Q: The target is a bacterial thioredoxin-dependent peroxiredoxin: MLNVGDVAPDFELLNDEGNPVKLSDYRGQQVVLFFYPKADTPGCTKQACGFRDNYPIIEAAGATIFGLSPDKPKDLAKWRTKMGFPYHLLADPDHVVADAYDVWGEKSFMGKQYMGIIRSHFVVGPDGRIADIQYNVKPEDSVSRALDFINRD

The starting binder is: QKTRKELIEIAKTRYFTFFEDYLEDIKERIKEEAEKGNFEAVEKLLKKYKKLAKKAAMYIVLFDILEKQ

Predicted starting complex, target first:
Amino acid sequence: MLNVGDVAPDFELLNDEGNPVKLSDYRGQQVVLFFYPKADTPGCTKQACGFRDNYPIIEAAGATIFGLSPDKPKDLAKWRTKMGFPYHLLADPDHVVADAYDVWGEKSFMGKQYMGIIRSHFVVGPDGRIADIQYNVKPEDSVSRALDFINRD
Amino acid sequence: QKTRKELIEIAKTRYFTFFEDYLEDIKERIKEEAEKGNFEAVEKLLKKYKKLAKKAAMYIVLFDILEKQ
Repeated sequence: MLNVGDVAPDFELLNDEGNPVKLSDYRGQQVVLFFYPKADTPGCTKQACGFRDNYPIIEAAGATIFGLSPDKPKDLAKWRTKMGFPYHLLADPDHVVADAYDVWGEKSFMGKQYMGIIRSHFVVGPDGRIADIQYNVKPEDSVSRALDFINRD
Repeated sequence: QKTRKELIEIAKTRYFTFFEDYLEDIKERIKEEAEKGNFEAVEKLLKKYKKLAKKAAMYIVLFDILEKQ
């Protein structure tokens, strides 16, 4: 389990356009990483649209934002285009990054256990260390909490 | 190449993520419409909820069977 102050696990993932994105390339700015179970589902759309609708505030704070899920780049591209997200989505189809961030875990639905993404967000500070964590967060609460954090002070 | 067990787990993740997210959305919509007094809308949403929940239960049984093989 990661804690505030830990070095954020580095990664290199393909975004929705098939281009590589490496976390360590973003030193010097805040990076918001939000993890969601599956593109183009209602809860995930609420979270992603909430960040979209508040994107000018994120930009004004000098922060970068990425959404991460096990969806493939082409599916992410379709969803990004459909919903008009001004930020990129990152494909983690083998949940390797989700494992490193401890957000791939056991979930229960109607008594049946299954593995999936635990909805969460992280704020990585300019020094590459985790500055804020919200595990198992509701879509709306993720947006409001992350925005409050990157605009504090 | 993925094993049979791995393919079953991938399918479980796909279906139960879908059912959980959509059923939760319908529950929130029911709550919102009830707060507004829109009880005809609540009734329609309850029918949607029941239909999707029945389908989810069928997949629970299906995966119980697949996992015992």

A: Every structure and binding outcome here comes from computation rather than measurement.

Q: Is E20F/D21S/Y22D/A53G likely to make the starting binder stickier toward the target?

A: No, likely far less sticky. Binder E20 originally hydrogen-bonds to target Y114, D21 forms a salt bridge with target R119, and Y22 rests on target T41 and P42. The variant has no reliable bound structure. Losing both acids may be costly, and glycine could loosen the second helix.

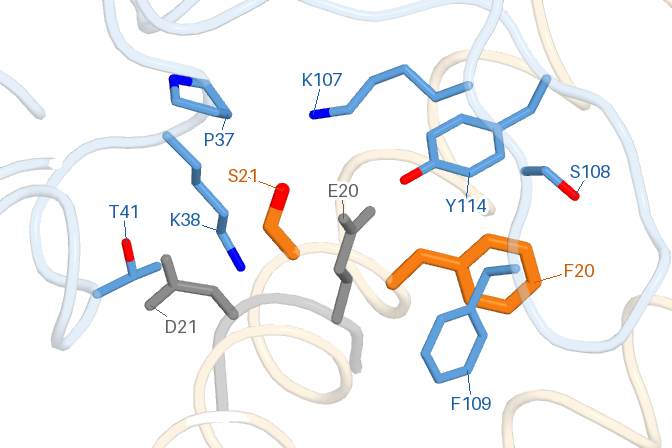
Binder D21S and E20F near target T41, F109 and Y114, with old side chains gray, new ones orange and target residues blue. Only one of the repeated predictions is pictured each time, with dashes for its possible hydrogen bonds; the text goes by what most predictions agree on, which may be fewer bonds.

Q: Tell me whether the L23F/E28W variant gains or loses affinity.

A: Neither; predicted affinity is about unchanged. Binder F23 lies against target F109, as leucine does, and W28 reaches target K46 where glutamate has no lasting contact. Binder E20 also pairs with target K107, but these additions bring no evident gain, so the starting design stays.

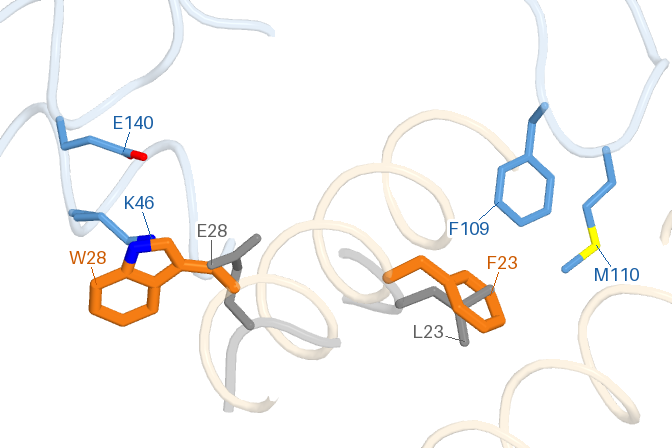
L23F and E28W with target K46, F109, M110 and E140.

Q: Should I expect E9W/F16W/Y22F/I60E to leave binding intact, or change it?

A: Expect a large change for the worse. In the starting binder, F16 sits against target F109, K112 and Y114, and I60 against target M110 and K112. The variant's placement is uncertain. Extra bulk at 16 or a charge beside the target's methionine might disturb this largely nonpolar patch.

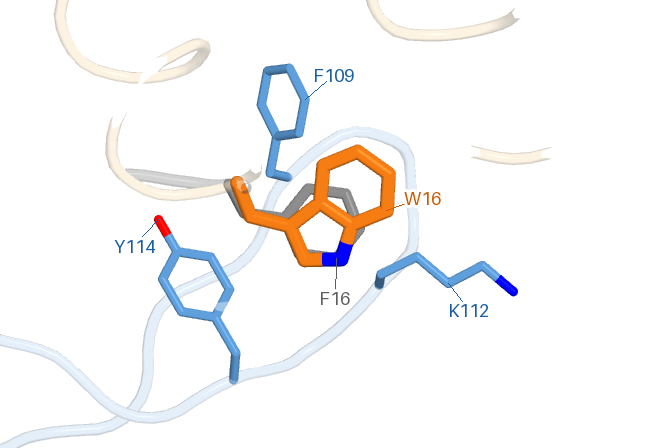
F16W with target F109, K112 and Y114.

Q: True or false: F19T/D25F/D64A would boost affinity.

A: False; predicted affinity goes down. The binder gives up the F19 ring that meets target F109, along with salt bridges from D25 to target K46 and from D64 to target K112. With no dependable model of the complex, it is unclear which loss matters.

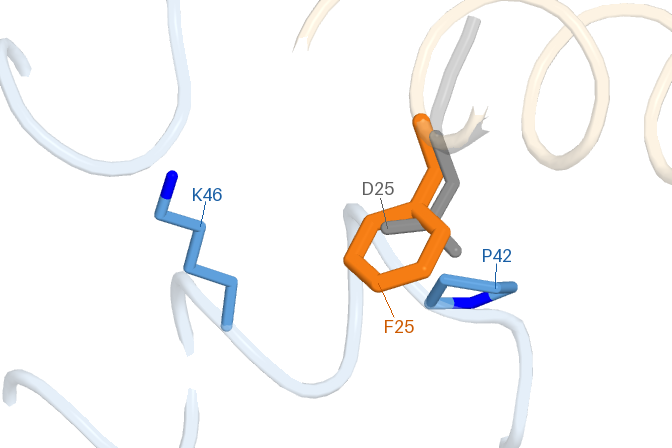
D25F with target P42 and K46.

Q: Which direction does affinity move with F16W/E28M/A56I/D64S?

A: Downward, in the prediction. Binder W16 and I56 keep their predecessors' partners, and M28 only grazes the target. However, S64 loses the salt bridge to target K112, and binder K12 lets go of target Q113 and Y114. Larger nonpolar side chains apparently do not compensate.

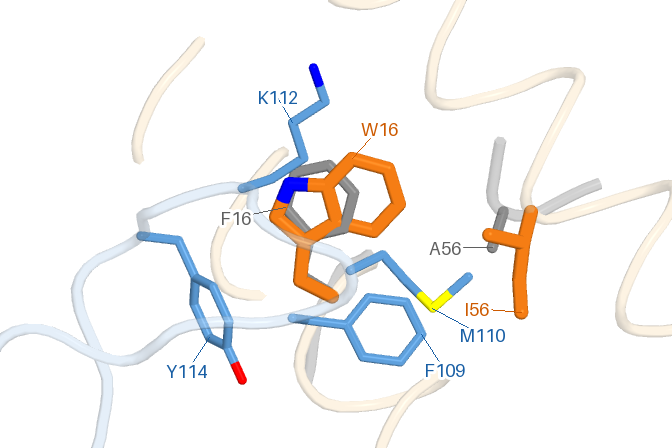
F16W and A56I with target F109, M110, K112 and Y114.

Q: Does E20L/E28D/A56L/D64K help or hurt?

A: It is predicted to hurt badly, leaving no trustworthy binding arrangement. Leucine cannot make binder E20's hydrogen bond to target Y114, and L56 may crowd target F109, which alanine already touches. Binder K64 could also repel target K112, the aspartate's former partner.

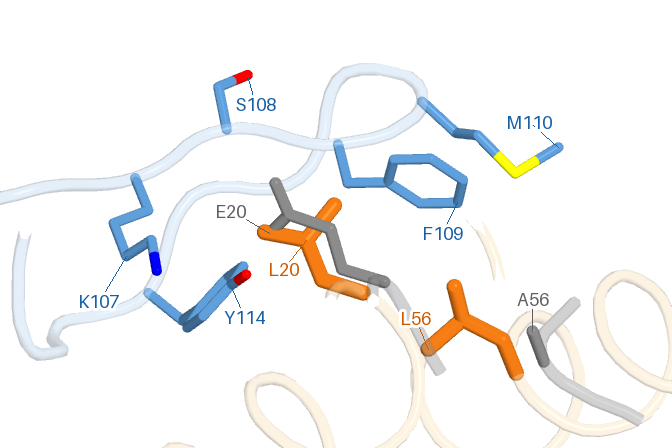
E20L and A56L with target K107, F109, M110 and Y114.

Q: Is T13D/F16D/Y22Q/D25N likely to make the binder stickier?

A: No, likely much less sticky. Binder T13 originally nestles against target W104 and M115, hydrogen-bonding to the latter's backbone, while F16 meets the target's aromatic rings. The variant finds no convincing fit, plausibly because covering these surfaces with aspartates means stripping water from charged groups.

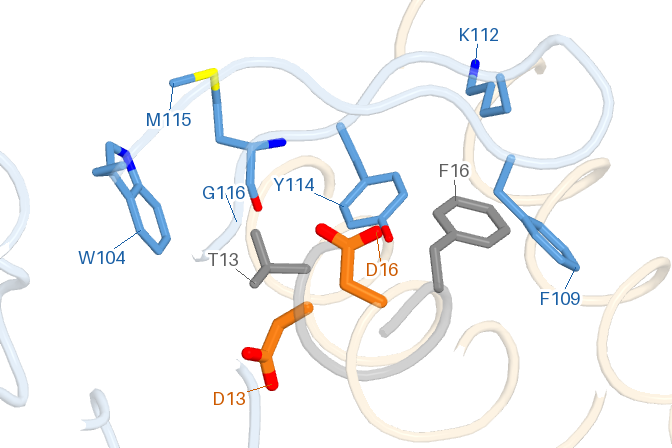
T13D and F16D, laid onto the earlier design's pose, with target W104, F109, Y114 and M115.

Q: Tell me whether F16Y/F19Y/D64E gains or loses affinity.

A: Neither; computed affinity is roughly level. Both binder tyrosines still meet target F109, Y16 stays against target Y114, and E64 preserves the salt bridge to target K112. Retaining rings and charge seems sufficient, even though binder K12 loses its contacts. The starting design remains the best design so far.

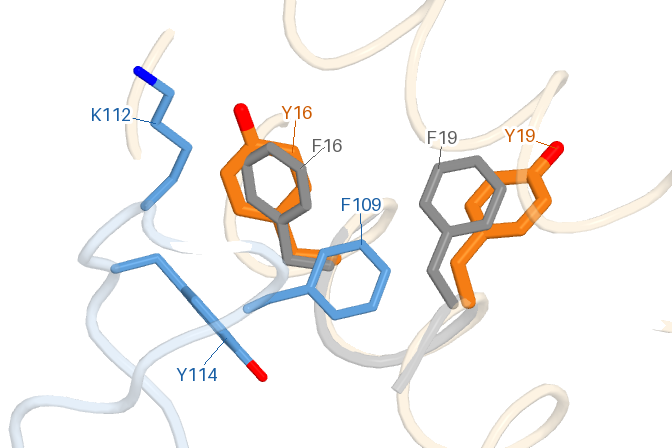
F16Y and F19Y with target F109, K112 and Y114.

Q: Should I expect T13Q/F16I/D25V/E67N to leave binding intact, or change it?

A: Expect it to get much worse. The binder loses its compact threonine beside target W104, its ring beside target F109 and Y114, and acids paired with target K46 and K112. No credible pose emerges. Isoleucine may be a poor stand-in for a flat ring, though nothing isolates that effect.

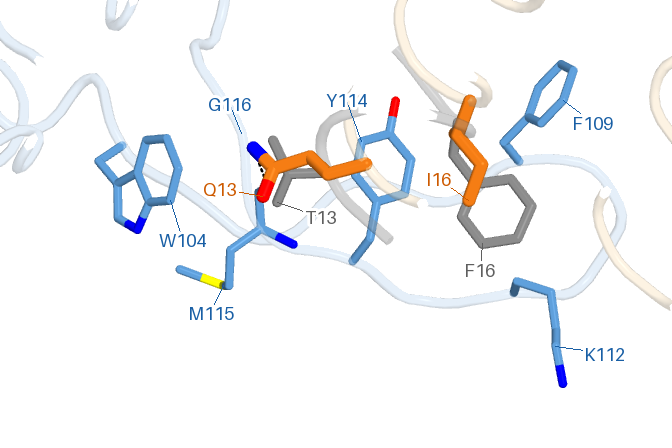
T13Q and F16I with target W104, F109, Y114 and M115.

Q: True or false: Y22T/I60V would boost affinity.

A: True, predicted affinity goes up. Binder T22 only brushes target P42, whereas tyrosine leans on target T41 and P42. Binder V60 keeps isoleucine's contacts with target M110 and K112 and adds F109. Binder A56 also reaches target M110, and T17 reaches target K38, so smaller side chains may let the helices settle closer. This becomes the best design so far, and the next substitutions build on it.

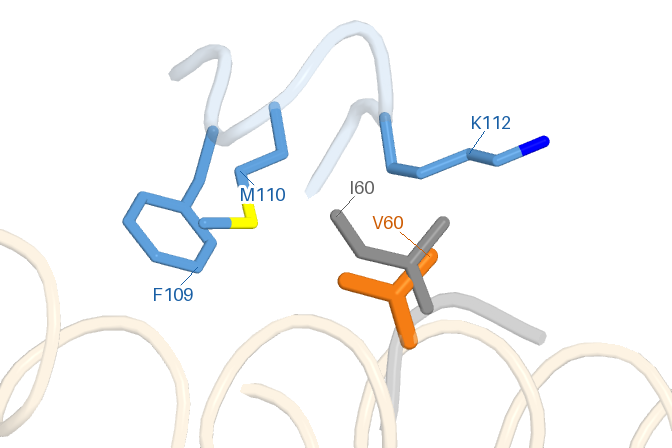
I60V with target F109, M110 and K112.

Q: Which direction does affinity move with R14Q/F19Y/D64N?

A: Sharply downward, by prediction. Binder Q14 removes a positive charge near target K72 and skims target K38, while Y19 still meets target F109. At binder position 64, a hydrogen bond replaces the salt bridge to target K112. That lost charge is a suspect, but the contacts hardly explain so large a drop.

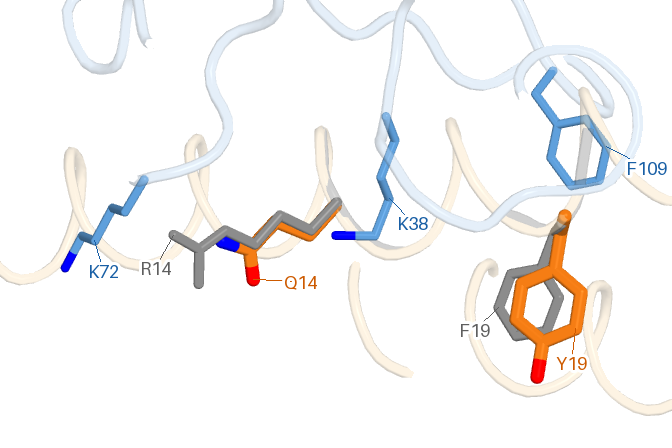
F19Y and R14Q with target K38, K72 and F109.

Q: Does T17I/V60L help or hurt?

A: It is expected to hurt greatly. Binder T17 fits against target P37 and K38, and V60 against target F109, M110 and K112. Both replacements are larger, and the complex can no longer be modelled with confidence, suggesting that at least one site is short of room.

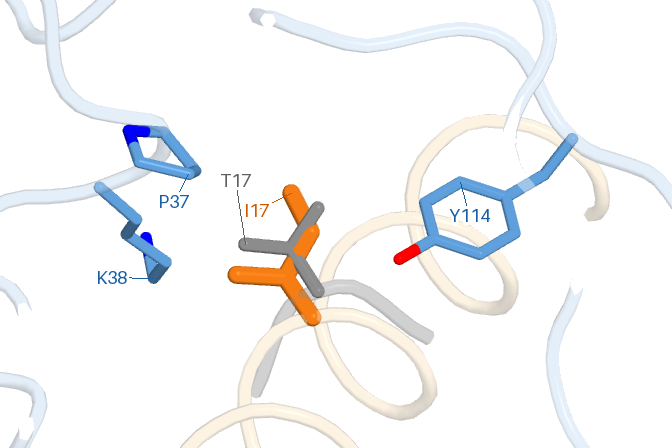
T17I with target P37, K38 and Y114.

Q: Is K12E/D64E likely to make the binder stickier?

A: No, likely less sticky. Binder K12 hydrogen-bonds to the backbone of target Q113 and lies along target Y114. E12 instead pairs with target K112, while binder E64 has no stable partner. Since D64E keeps its salt bridge in the earlier tyrosine design, the two acids may be competing for one lysine here.

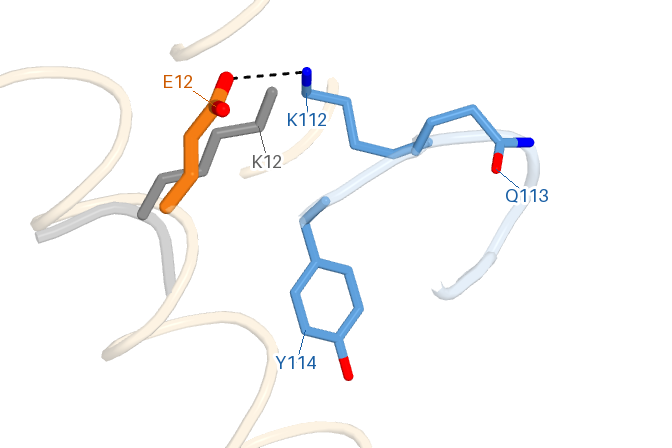
K12E with target K112, Q113 and Y114.

Q: Tell me whether K2M/D25L gains or loses affinity.

A: It loses predicted affinity. Binder M2 drops the lysine's salt bridge to target D94. Binder L25 still touches target P42 and K46 but cannot pair with the latter's charge. New contacts, including a bridge from binder E28 to target K138, apparently fall short of replacing these.

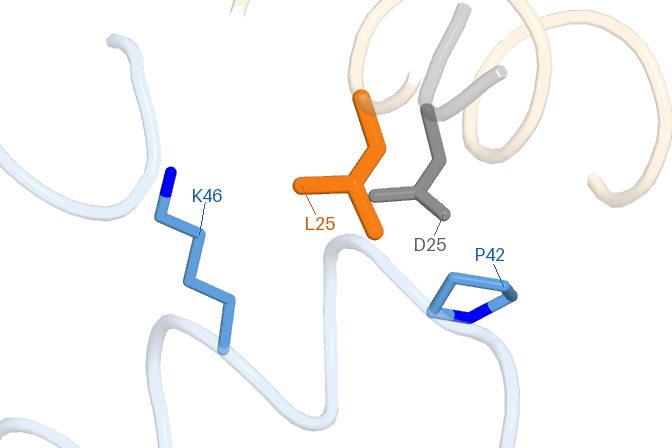
D25L with target P42 and K46.

Q: Should I expect T17A/E20H/D25Y to leave binding intact, or change it?

A: Expect a change for the better. Binder A17 keeps target K38 but leaves P37. Binder H20 retains the hydrogen bond to target Y114 while resting against K107, F109 and Y114, so a polar ring may suit this spot. Binder Y25 trades the bridge to target K46 for contact with target P42 and G43, and binder F18 now meets target T41. The three substitutions carry forward together as the best design so far.

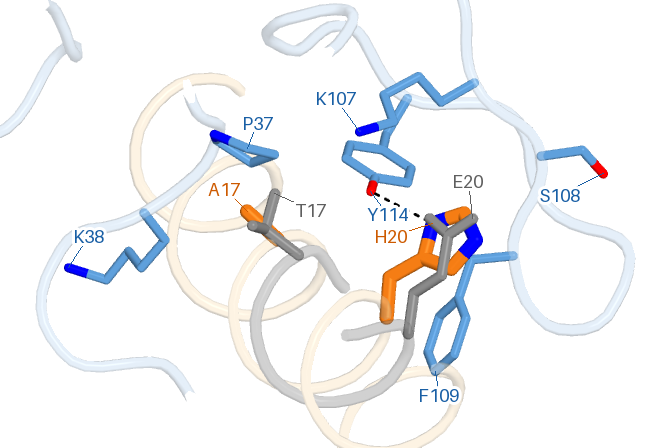
E20H and T17A with target P37, K38, K107, F109 and Y114.

Q: True or false: E9A/I10E/R14S/D21E would boost affinity.

A: True, computed affinity rises. Binder positions 9 and 10 have no persistent target contact before or after. Binder S14 removes the positive charge near target K72 and hydrogen-bonds to target K38. Binder E21 gives up aspartate's hydrogen bonds to target T41, G43 and C44, but touches target P37 and T41 and pairs with both target K107 and R119. Its longer reach may help, though the credit cannot be divided. All four are kept.

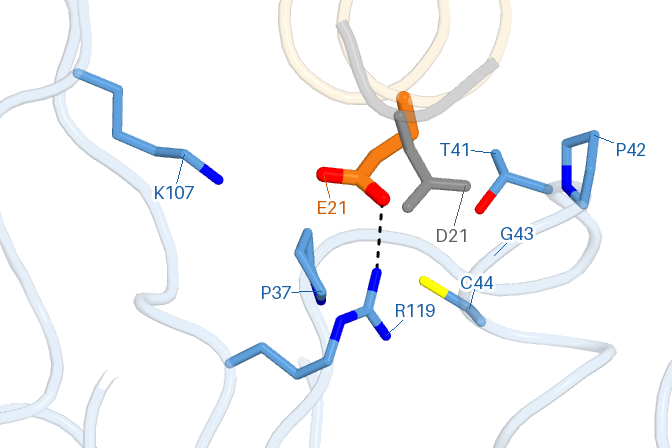
D21E with target P37, T41, G43, C44, K107 and R119.

Q: Which design is best overall?

A: That last one, which carries E9A/I10E/R14S/T17A/E20H/D21E/Y22T/D25Y/I60V. It has a confidently modelled interface and is predicted to bind far better than the start.

Its sequence is: QKTRKELIAEAKTSYFAFFHETLEYIKERIKEEAEKGNFEAVEKLLKKYKKLAKKAAMYVVLFDILEKQ

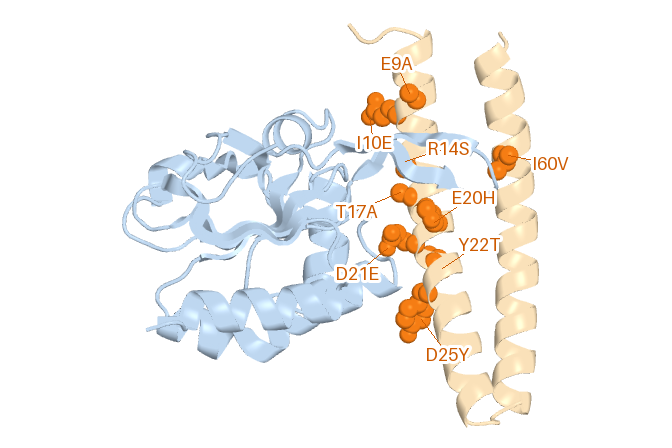
The final complex, with the target pale blue, the binder pale orange and side chains that differ from the start as orange spheres.

Q: What does this target want from a binder?

A: The predictions favor nonpolar coverage of target F109 and Y114, flanked by charge pairs. On the binder, that means phenylalanine or tyrosine at 16 and 19, a hydrophobic residue at 23, and a side chain at 20 that hydrogen-bonds to target Y114, with histidine in the best design. They favor compact residues nearby: binder T13 against target W104, A17 against target K38, T22 against target P42, and A56 and V60 along target F109 and M110.

Around this core, the favored binder places glutamate at 21 for target K107 and R119, an acid at 64 for target K112, and lysine at 2 for target D94. Binder K12 meets target Q113 and Y114, S14 bonds to target K38, and Y25 covers target P42.

The predictions argue against charges at binder positions 13, 16 or 60, extra bulk at 17 or 56, purely nonpolar residues at 20, and removing the acid at 21 or 64. Every design changes several residues, so each of these preferences is an inference.